User: The target is an ImmA/IrrE family metallo-endopeptidase from Eubacteriales Family XIII. Incertae Sedis, possibly just one domain of it.

Target sequence: METTFNVLGIKITVKEVPVVNKYKPAAGEYDPLTNTITLDESLPRDLKGQTLMHELLHAICFLTGQYDLYEDETAIQSLASALYFLFKNNQF

Starting binder, a 91-residue minibinder: SMRELVVAALRLLAERFGAPVSDEELDRLPESEDFNTAAMRILRRIYRRAAELMAARGSPAAARRIAEYGDEGLAEFFRENGRQFVERFIQ

In silico complex, binder last:
Amino acid sequence: METTFNVLGIKITVKEVPVVNKYKPAAGEYDPLTNTITLDESLPRDLKGQTLMHELLHAICFLTGQYDLYEDETAIQSLASALYFLFKNNQF
Amino acid sequence: SMRELVVAALRLLAERFGAPVSDEELDRLPESEDFNTAAMRILRRIYRRAAELMAARGSPAAARRIAEYGDEGLAEFFRENGRQFVERFIQ
Repeated sequence: METTFNVLGIKITVKEVPVVNKYKPAAGEYDPLTNTITLDESLPRDLKGQTLMHELLHAICFLTGQYDLYEDETAIQSLASALYFLFKNNQF
Repeated sequence: SMRELVVAALRLLAERFGAPVSDEELDRLPESEDFNTAAMRILRRIYRRAAELMAARGSPAAARRIAEYGDEGLAEFFRENGRQFVERFIQ
């Protein structure tokens, strides 16, 4: 099952997979060549959601040319945690 | 507090994307009666700035349309994507 998001007018595809990266442990990954986010299907729901926010931020940074932020994993993780909290506590 | 963590995130994003969000506006945010609504309004303003930056890079016409949205158009756009996120990955 695939989920899609409209991010800045671009379709980002989200796939849940058994193994995100064969070469290193990873909970999720954004691939700018295909605009695809992969998430480890075994993650607990809250961690899966936080990981998705993390990868969506990578996508936004890449699409807007914010490459310094794109490469700053510590900043991205901090932003993802805060924004996940905001989305979780918001009524849509 | 979690409110202060959210404010710090919004401040970093506003700075990095050059969004029109003042330090005074952010400093008042933790005391807001409806924090989540006020924080989302600021986030949507930052998102519009991100769309403007993408459009300036020669991006698709869809990004240009997002950059031209009014406040209610942005809210509706965010509502649909936020609902999908919550329904599939939080609940």

What is the site like?

Reply: It is a largely hydrophobic surface of target helices, including Leu52, Leu79, Leu83, Leu86 and Phe87, beside an N-terminal strand and loop carrying Phe5 and Leu8. All structures and binding outcomes here are computed, not measured. Each mutant is compared with the parent sequence, the best binder so far.

User: What does p.Met40Asp/p.Val86Pro do to the binder?

Reply: Met40 lies against target Leu86, Phe87, Asn90 and Phe92, and Val86 also meets Phe92. The modelled interaction gets much weaker, with no reliable pose. Burying a charge and putting proline in a helix could each be responsible.

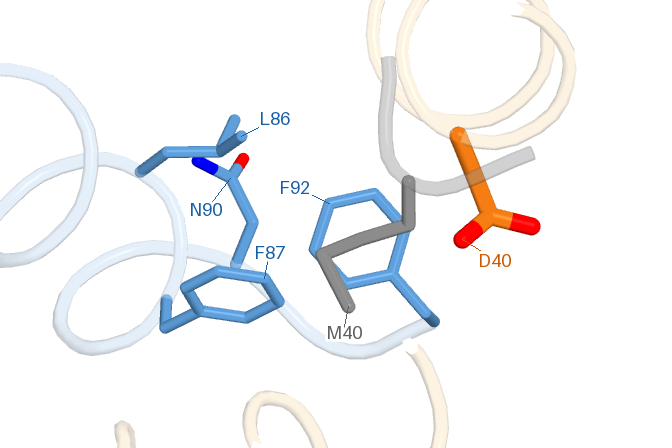
Binder p.Met40Asp with target Leu86, Phe87, Asn90 and Phe92, showing the old side chain in gray, the new in orange and target residues in blue. These views use one predicted model apiece and draw its polar contacts as dashes; the text counts only contacts that most of the models share.

User: And p.Phe78Tyr?

Reply: Phe78, in binder helix 5, rests on target Phe87. The mutant scores below the parent. Tyrosine only grazes target Phe92, and binder helix 4 loses contacts with target Leu8, Gly9 and Ile10. The added hydroxyl may fit poorly in these nonpolar surroundings.

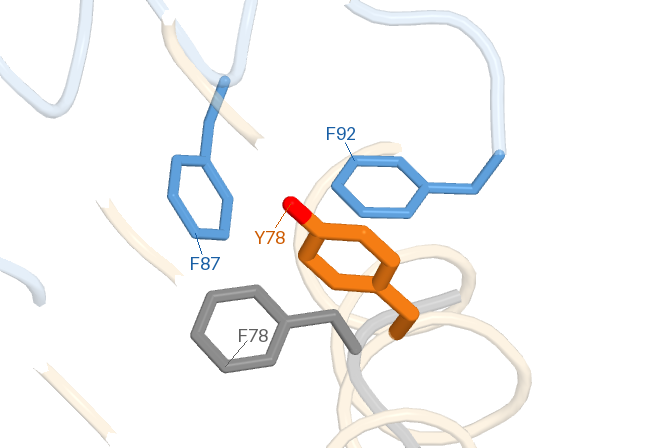
Binder p.Phe78Tyr with target Phe87 and Phe92.

User: What about p.Arg16Tyr?

Reply: Arg16, in helix 1, touches target Leu69. Predicted binding is essentially unchanged. Tyrosine keeps that contact, and its backbone hydrogen-bonds to target Gln66, so the positive charge seems dispensable.

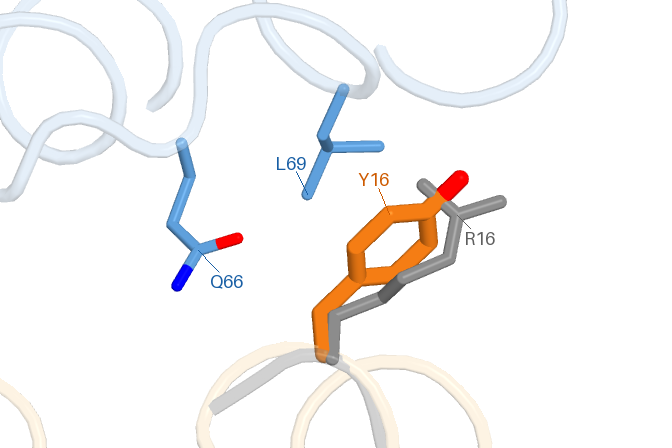
Binder p.Arg16Tyr with target Gln66 and Leu69.

User: How does p.Val6Trp/p.Arg57Asn fare?

Reply: Val6 contacts target Ala82 and Phe85; Arg57 lies along target Thr64 and Gly65 and hydrogen-bonds to Tyr67. The pair is predicted to weaken binding greatly. Trp6 adds target Leu86 and a hydrogen bond to the Ala82 backbone, while Asn57 bonds to the Leu63 backbone but loses Tyr67. Crowding by tryptophan or asparagine's shorter reach might outweigh the new bonds.

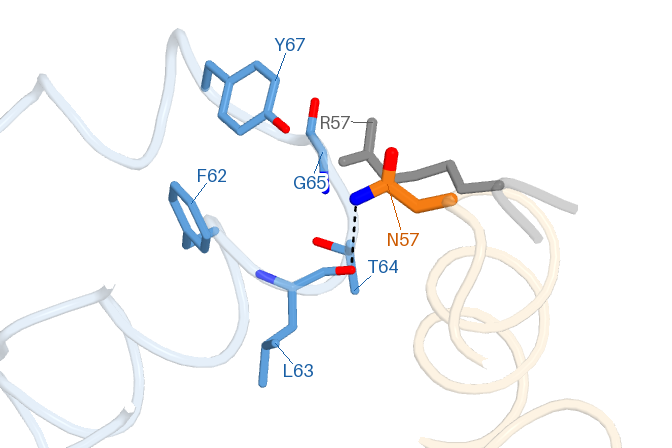
Binder p.Arg57Asn with target Leu63, Thr64, Gly65 and Tyr67.

User: What happens with p.Gln84Met?

Reply: Gln84 sits against Thr3 and Phe5 of the target strand and hydrogen-bonds to the Thr4 backbone. The mutant scores level with the parent. Methionine keeps the packing without the bond, suggesting that a long nonpolar side chain serves about as well.

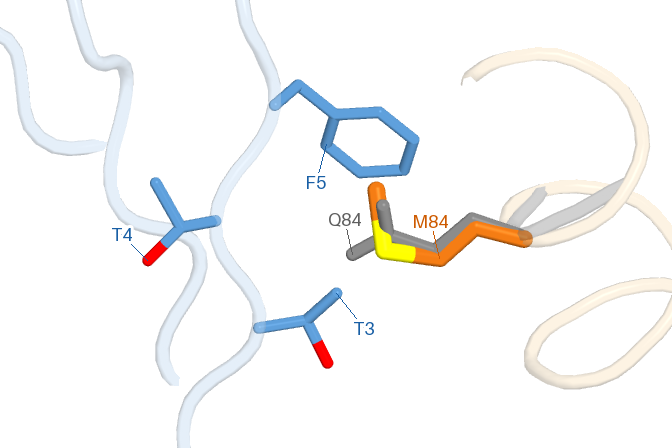
Binder p.Gln84Met with target Thr3, Thr4 and Phe5.

User: And p.Leu43His/p.Ile66Leu?

Reply: Leu43, in helix 3, nestles against target Leu83 and Phe87, while Ile66 meets target Leu8. This scores far below the parent, and its placement is uncertain. Polar histidine in an oily patch is the likelier cause, though the mutations are not separated.

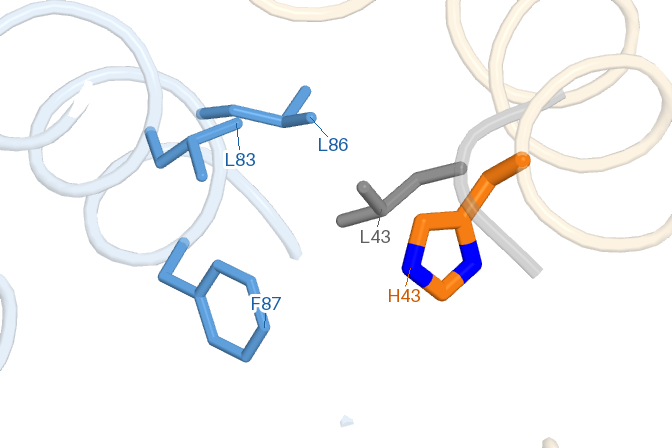
Binder p.Leu43His, laid onto the parent's pose, with target Leu83, Leu86 and Phe87.

User: What of p.Met2Ile/p.Ala50Leu?

Reply: Met2 touches target Phe85, and Ala50 touches target Leu8. The modelled interaction gets weaker. Ile2 keeps its partner, but Leu50 meets target Ile60 instead, and binder Phe17 loses Ile60. The larger leucine may be displacing a neighbor.

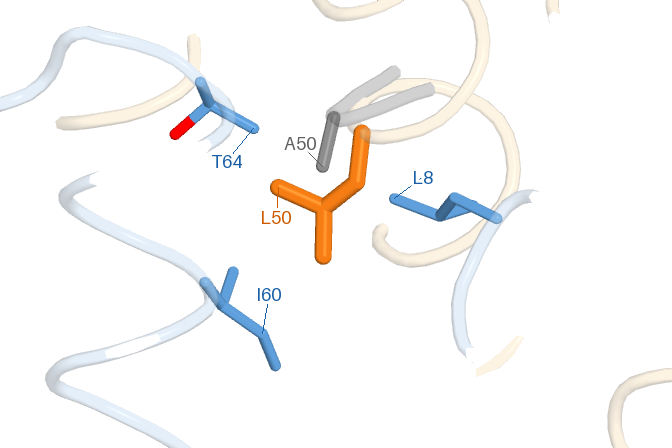
Binder p.Ala50Leu with target Leu8, Ile60 and Thr64.

User: How about p.Met54Trp/p.Phe89Leu?

Reply: Met54 contacts target Leu8, Ile10 and Leu63; Phe89 spans target Thr3, Phe5, Leu39, Lys48 and Leu52. Together, the mutations are predicted to weaken binding. Trp54 keeps its partners and hydrogen-bonds to the target's Leu8 backbone, whereas Leu89 retains only Phe5 and Leu52. An underfilled pocket is plausible, but tryptophan's bulk could also contribute.

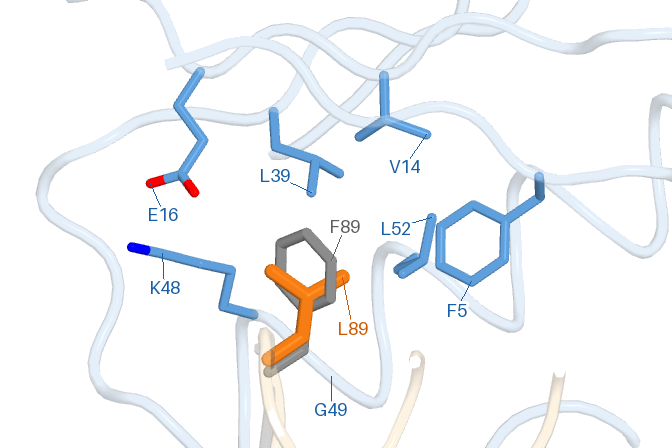
Binder p.Phe89Leu with target Phe5, Leu39, Lys48 and Leu52.

User: And p.Tyr47Trp/p.Phe85Met?

Reply: Tyr47 leans on target Leu8 and hydrogen-bonds to its backbone. Binder Phe85 sits among target Phe5, Gly49, Leu52, Met53, Tyr84 and Phe87. The mutant scores below the parent. Trp47 gains target Val7 and Ile60 but loses the bond, and Met85 gives up Gly49, Tyr84 and Phe87. Either loss could matter, since tryptophan lacks the hydroxyl and methionine lacks the broad ring.

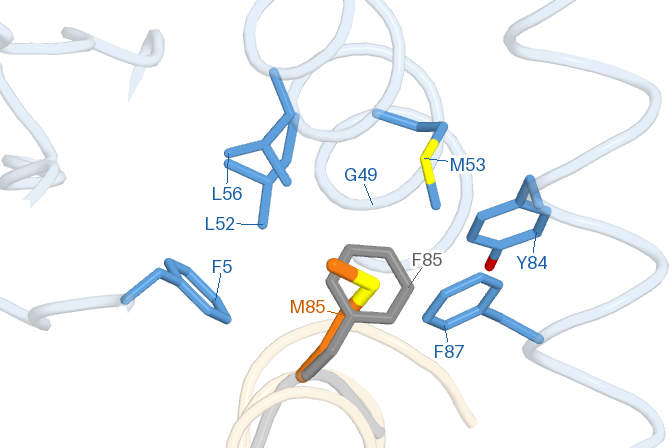
Binder p.Phe85Met with target Phe5, Gly49, Leu52, Met53, Tyr84 and Phe87.

User: What does p.Ala39Leu do?

Reply: Ala39, in helix 3, faces target Leu86. The modelled interaction gets far weaker, and no dependable pose emerges. There is probably too little room for leucine, despite its suitably nonpolar chemistry.

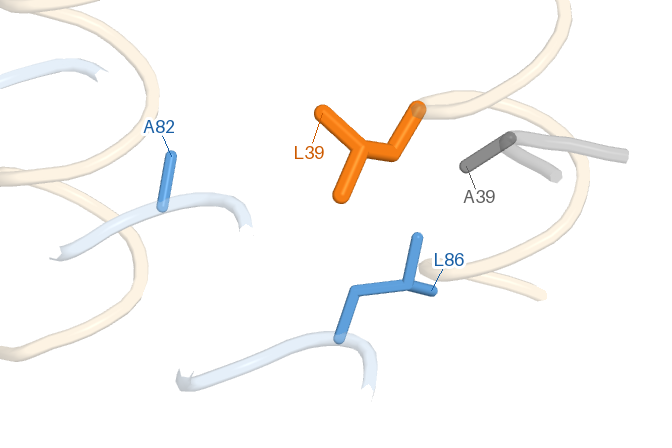
Binder p.Ala39Leu with target Ala82 and Leu86.

User: What about p.Met2Ile alone?

Reply: Met2 is the helix 1 residue against target Phe85. Predicted binding hardly changes. Isoleucine keeps the contact, although binder Asn36 loses a hydrogen bond to target Asn90. This points to p.Ala50Leu as the liability in the earlier pair.

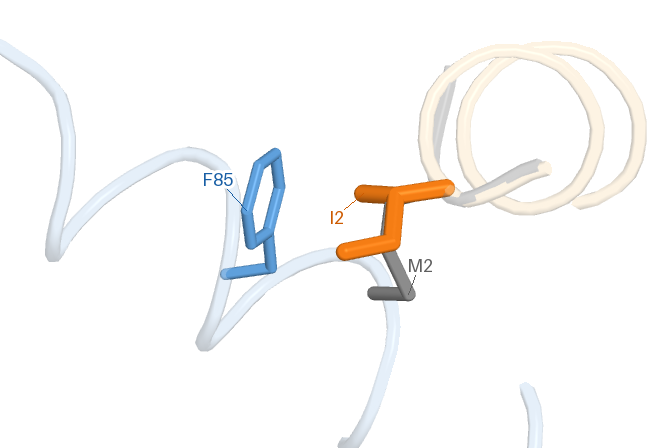
Binder p.Met2Ile with target Phe85.

User: And p.Met54Tyr/p.Ile90Arg?

Reply: Met54 meets target Leu8, Ile10 and Leu63. Ile90 touches target Tyr84, Phe87 and Lys88, with its backbone hydrogen-bonded to Arg45. The mutant scores far below the parent, with no trustworthy pose. A rigid ring may crowd position 54, or the target's Arg45 and Lys88 may repel the new arginine.

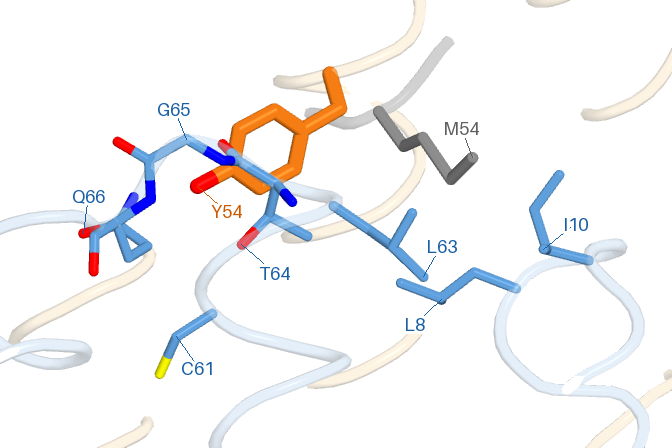
Binder p.Met54Tyr, laid onto the parent's pose, with target Leu8, Ile10 and Leu63.

User: What happens with p.Ile90Thr?

Reply: Ile90 ends helix 5, beside those same target residues, Arg45, Tyr84, Phe87 and Lys88. The change is predicted to strengthen binding, and this mutant becomes the parent sequence. Threonine keeps Tyr84 and Lys88 but loses Phe87 and the Arg45 bond, so the contacts do not explain the gain. A smaller, neutral, polar residue may suit this charged edge.

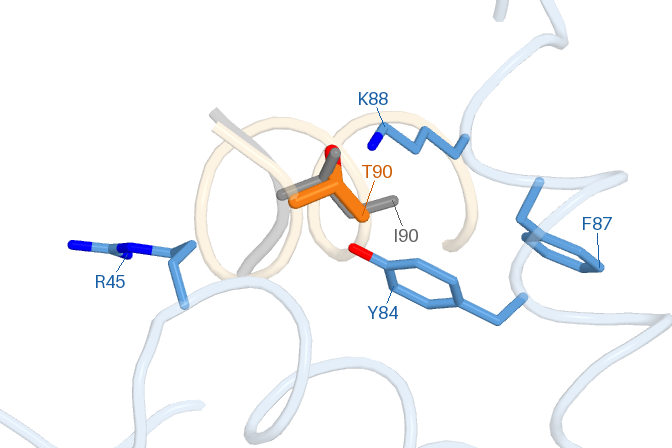
Binder p.Ile90Thr with target Arg45, Tyr84, Phe87 and Lys88.

User: How does p.Ala61Pro fare?

Reply: Ala61, in helix 4, has no consistent target contact. The mutant scores about the same as the new parent, which is kept. Proline makes no steady contact either, and is probably tolerated because it sits near the start of the helix.

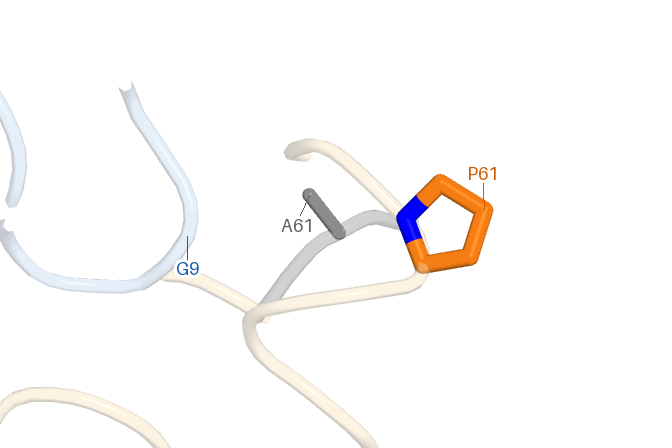
Binder p.Ala61Pro with target Gly9.

User: And p.Phe85Trp/p.Arg88Trp?

Reply: Binder Phe85 occupies the pocket between target Phe5, Gly49, Leu52, Met53, Tyr84 and Phe87. In this parent, Arg88 hydrogen-bonds to target Thr3 and forms a salt bridge with Glu16. The modelled interaction gets weaker. Trp85 keeps all but Gly49, while Trp88 trades the polar bonds for packing across target Thr3, Phe5, Glu16, Leu39, Lys48 and Leu52. Binder Phe89 loses Thr3 and Phe5, so the rings may compete for space.

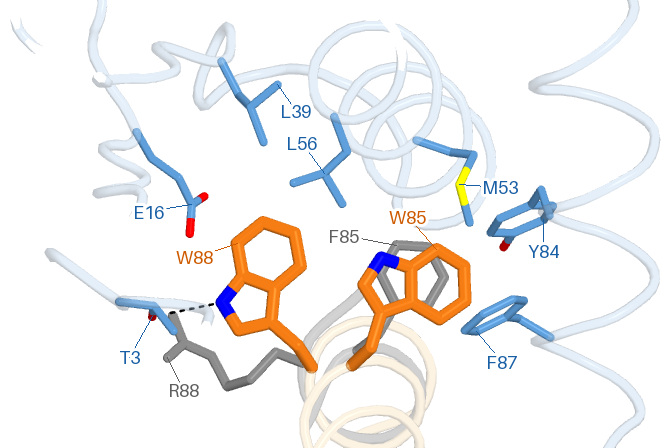
Binder p.Phe85Trp/p.Arg88Trp with target Thr3, Glu16, Leu39, Met53, Tyr84 and Phe87.

User: What of p.Ala39Asp/p.Gly82Ala?

Reply: Ala39 faces target Leu86, and Gly82 just brushes target Phe87 and Phe92. The pair is predicted to weaken binding. Asp39 keeps Leu86 and hydrogen-bonds to target Asn90, and Ala82 sits more firmly against both rings. A charge beside leucine, or extra bulk at either position, may cost more than these contacts return.

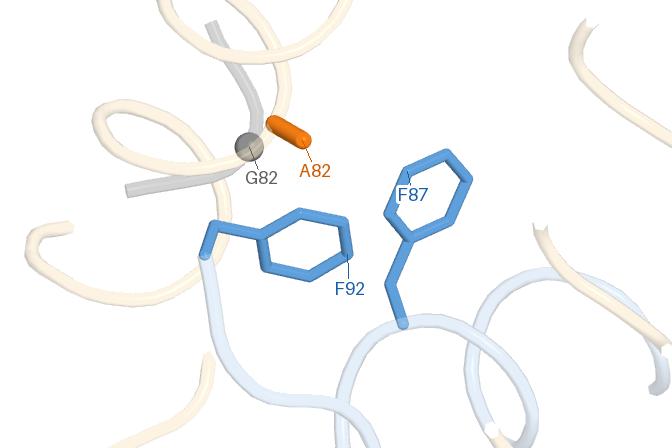
Binder p.Gly82Ala with target Phe87 and Phe92.

User: And p.Met2Glu/p.Phe77Asn?

Reply: Met2 touches target Phe85, and Phe77 rests on target Asn6. The modelled interaction gets stronger, making this the parent sequence. Glu2 still meets Phe85. Asn77 touches target Leu8 and hydrogen-bonds to the backbone of Asn6 and Leu8, while binder Tyr47 shifts from Leu8 to Val7, losing its bond. An amide plausibly suits that stretch of backbone better than a ring does, but glutamate may contribute too.

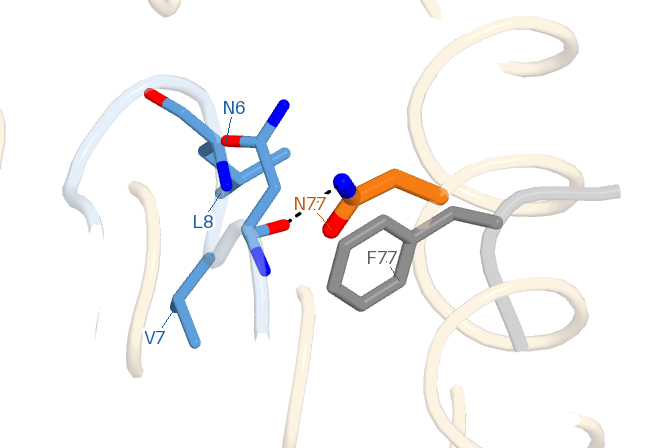
Binder p.Phe77Asn with target Asn6, Val7 and Leu8.

User: Which design is best overall, and what does this target want?

Reply: The best carries p.Met2Glu/p.Phe77Asn/p.Ile90Thr and scores far above the start, with a confidently predicted interface.

Final sequence: SERELVVAALRLLAERFGAPVSDEELDRLPESEDFNTAAMRILRRIYRRAAELMAARGSPAAARRIAEYGDEGLAENFRENGRQFVERFTQ

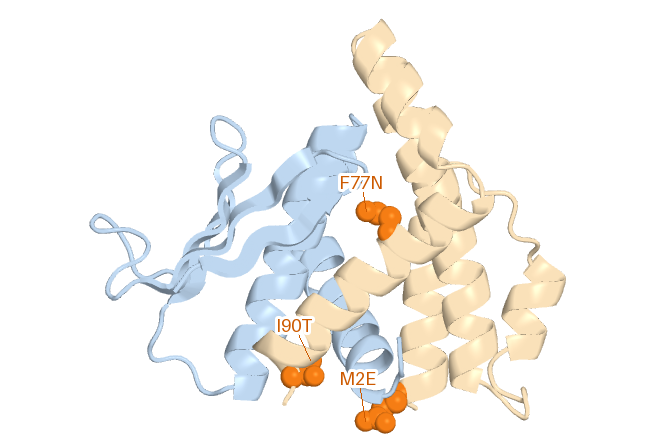
The whole final complex, with the target in pale blue, the binder in pale orange and side chains differing from the start as orange spheres.

The predictions favor a closely fitted nonpolar core. Binder Met40, Leu43 and Phe78 cover the patch around target Phe87, and binder Phe85 and Phe89 fill the region around target Leu52. Val6 and flexible Met54 add packing, and Arg57 reaches target Tyr67. Most were changed only in pairs, so their individual importance is inferred.

At the edges, the predictions favor modest polar side chains: threonine at binder position 90, and asparagine at 77 facing target backbone, a gain shared with glutamate at 2. Positions 2, 16, 61 and 84 tolerate some variation.

They favor keeping alanine at binder positions 39 and 50, and avoiding a hydroxyl at 78, polar groups in the core and bulkier rings in occupied pockets. Extra contacts alone do not guarantee stronger predicted binding.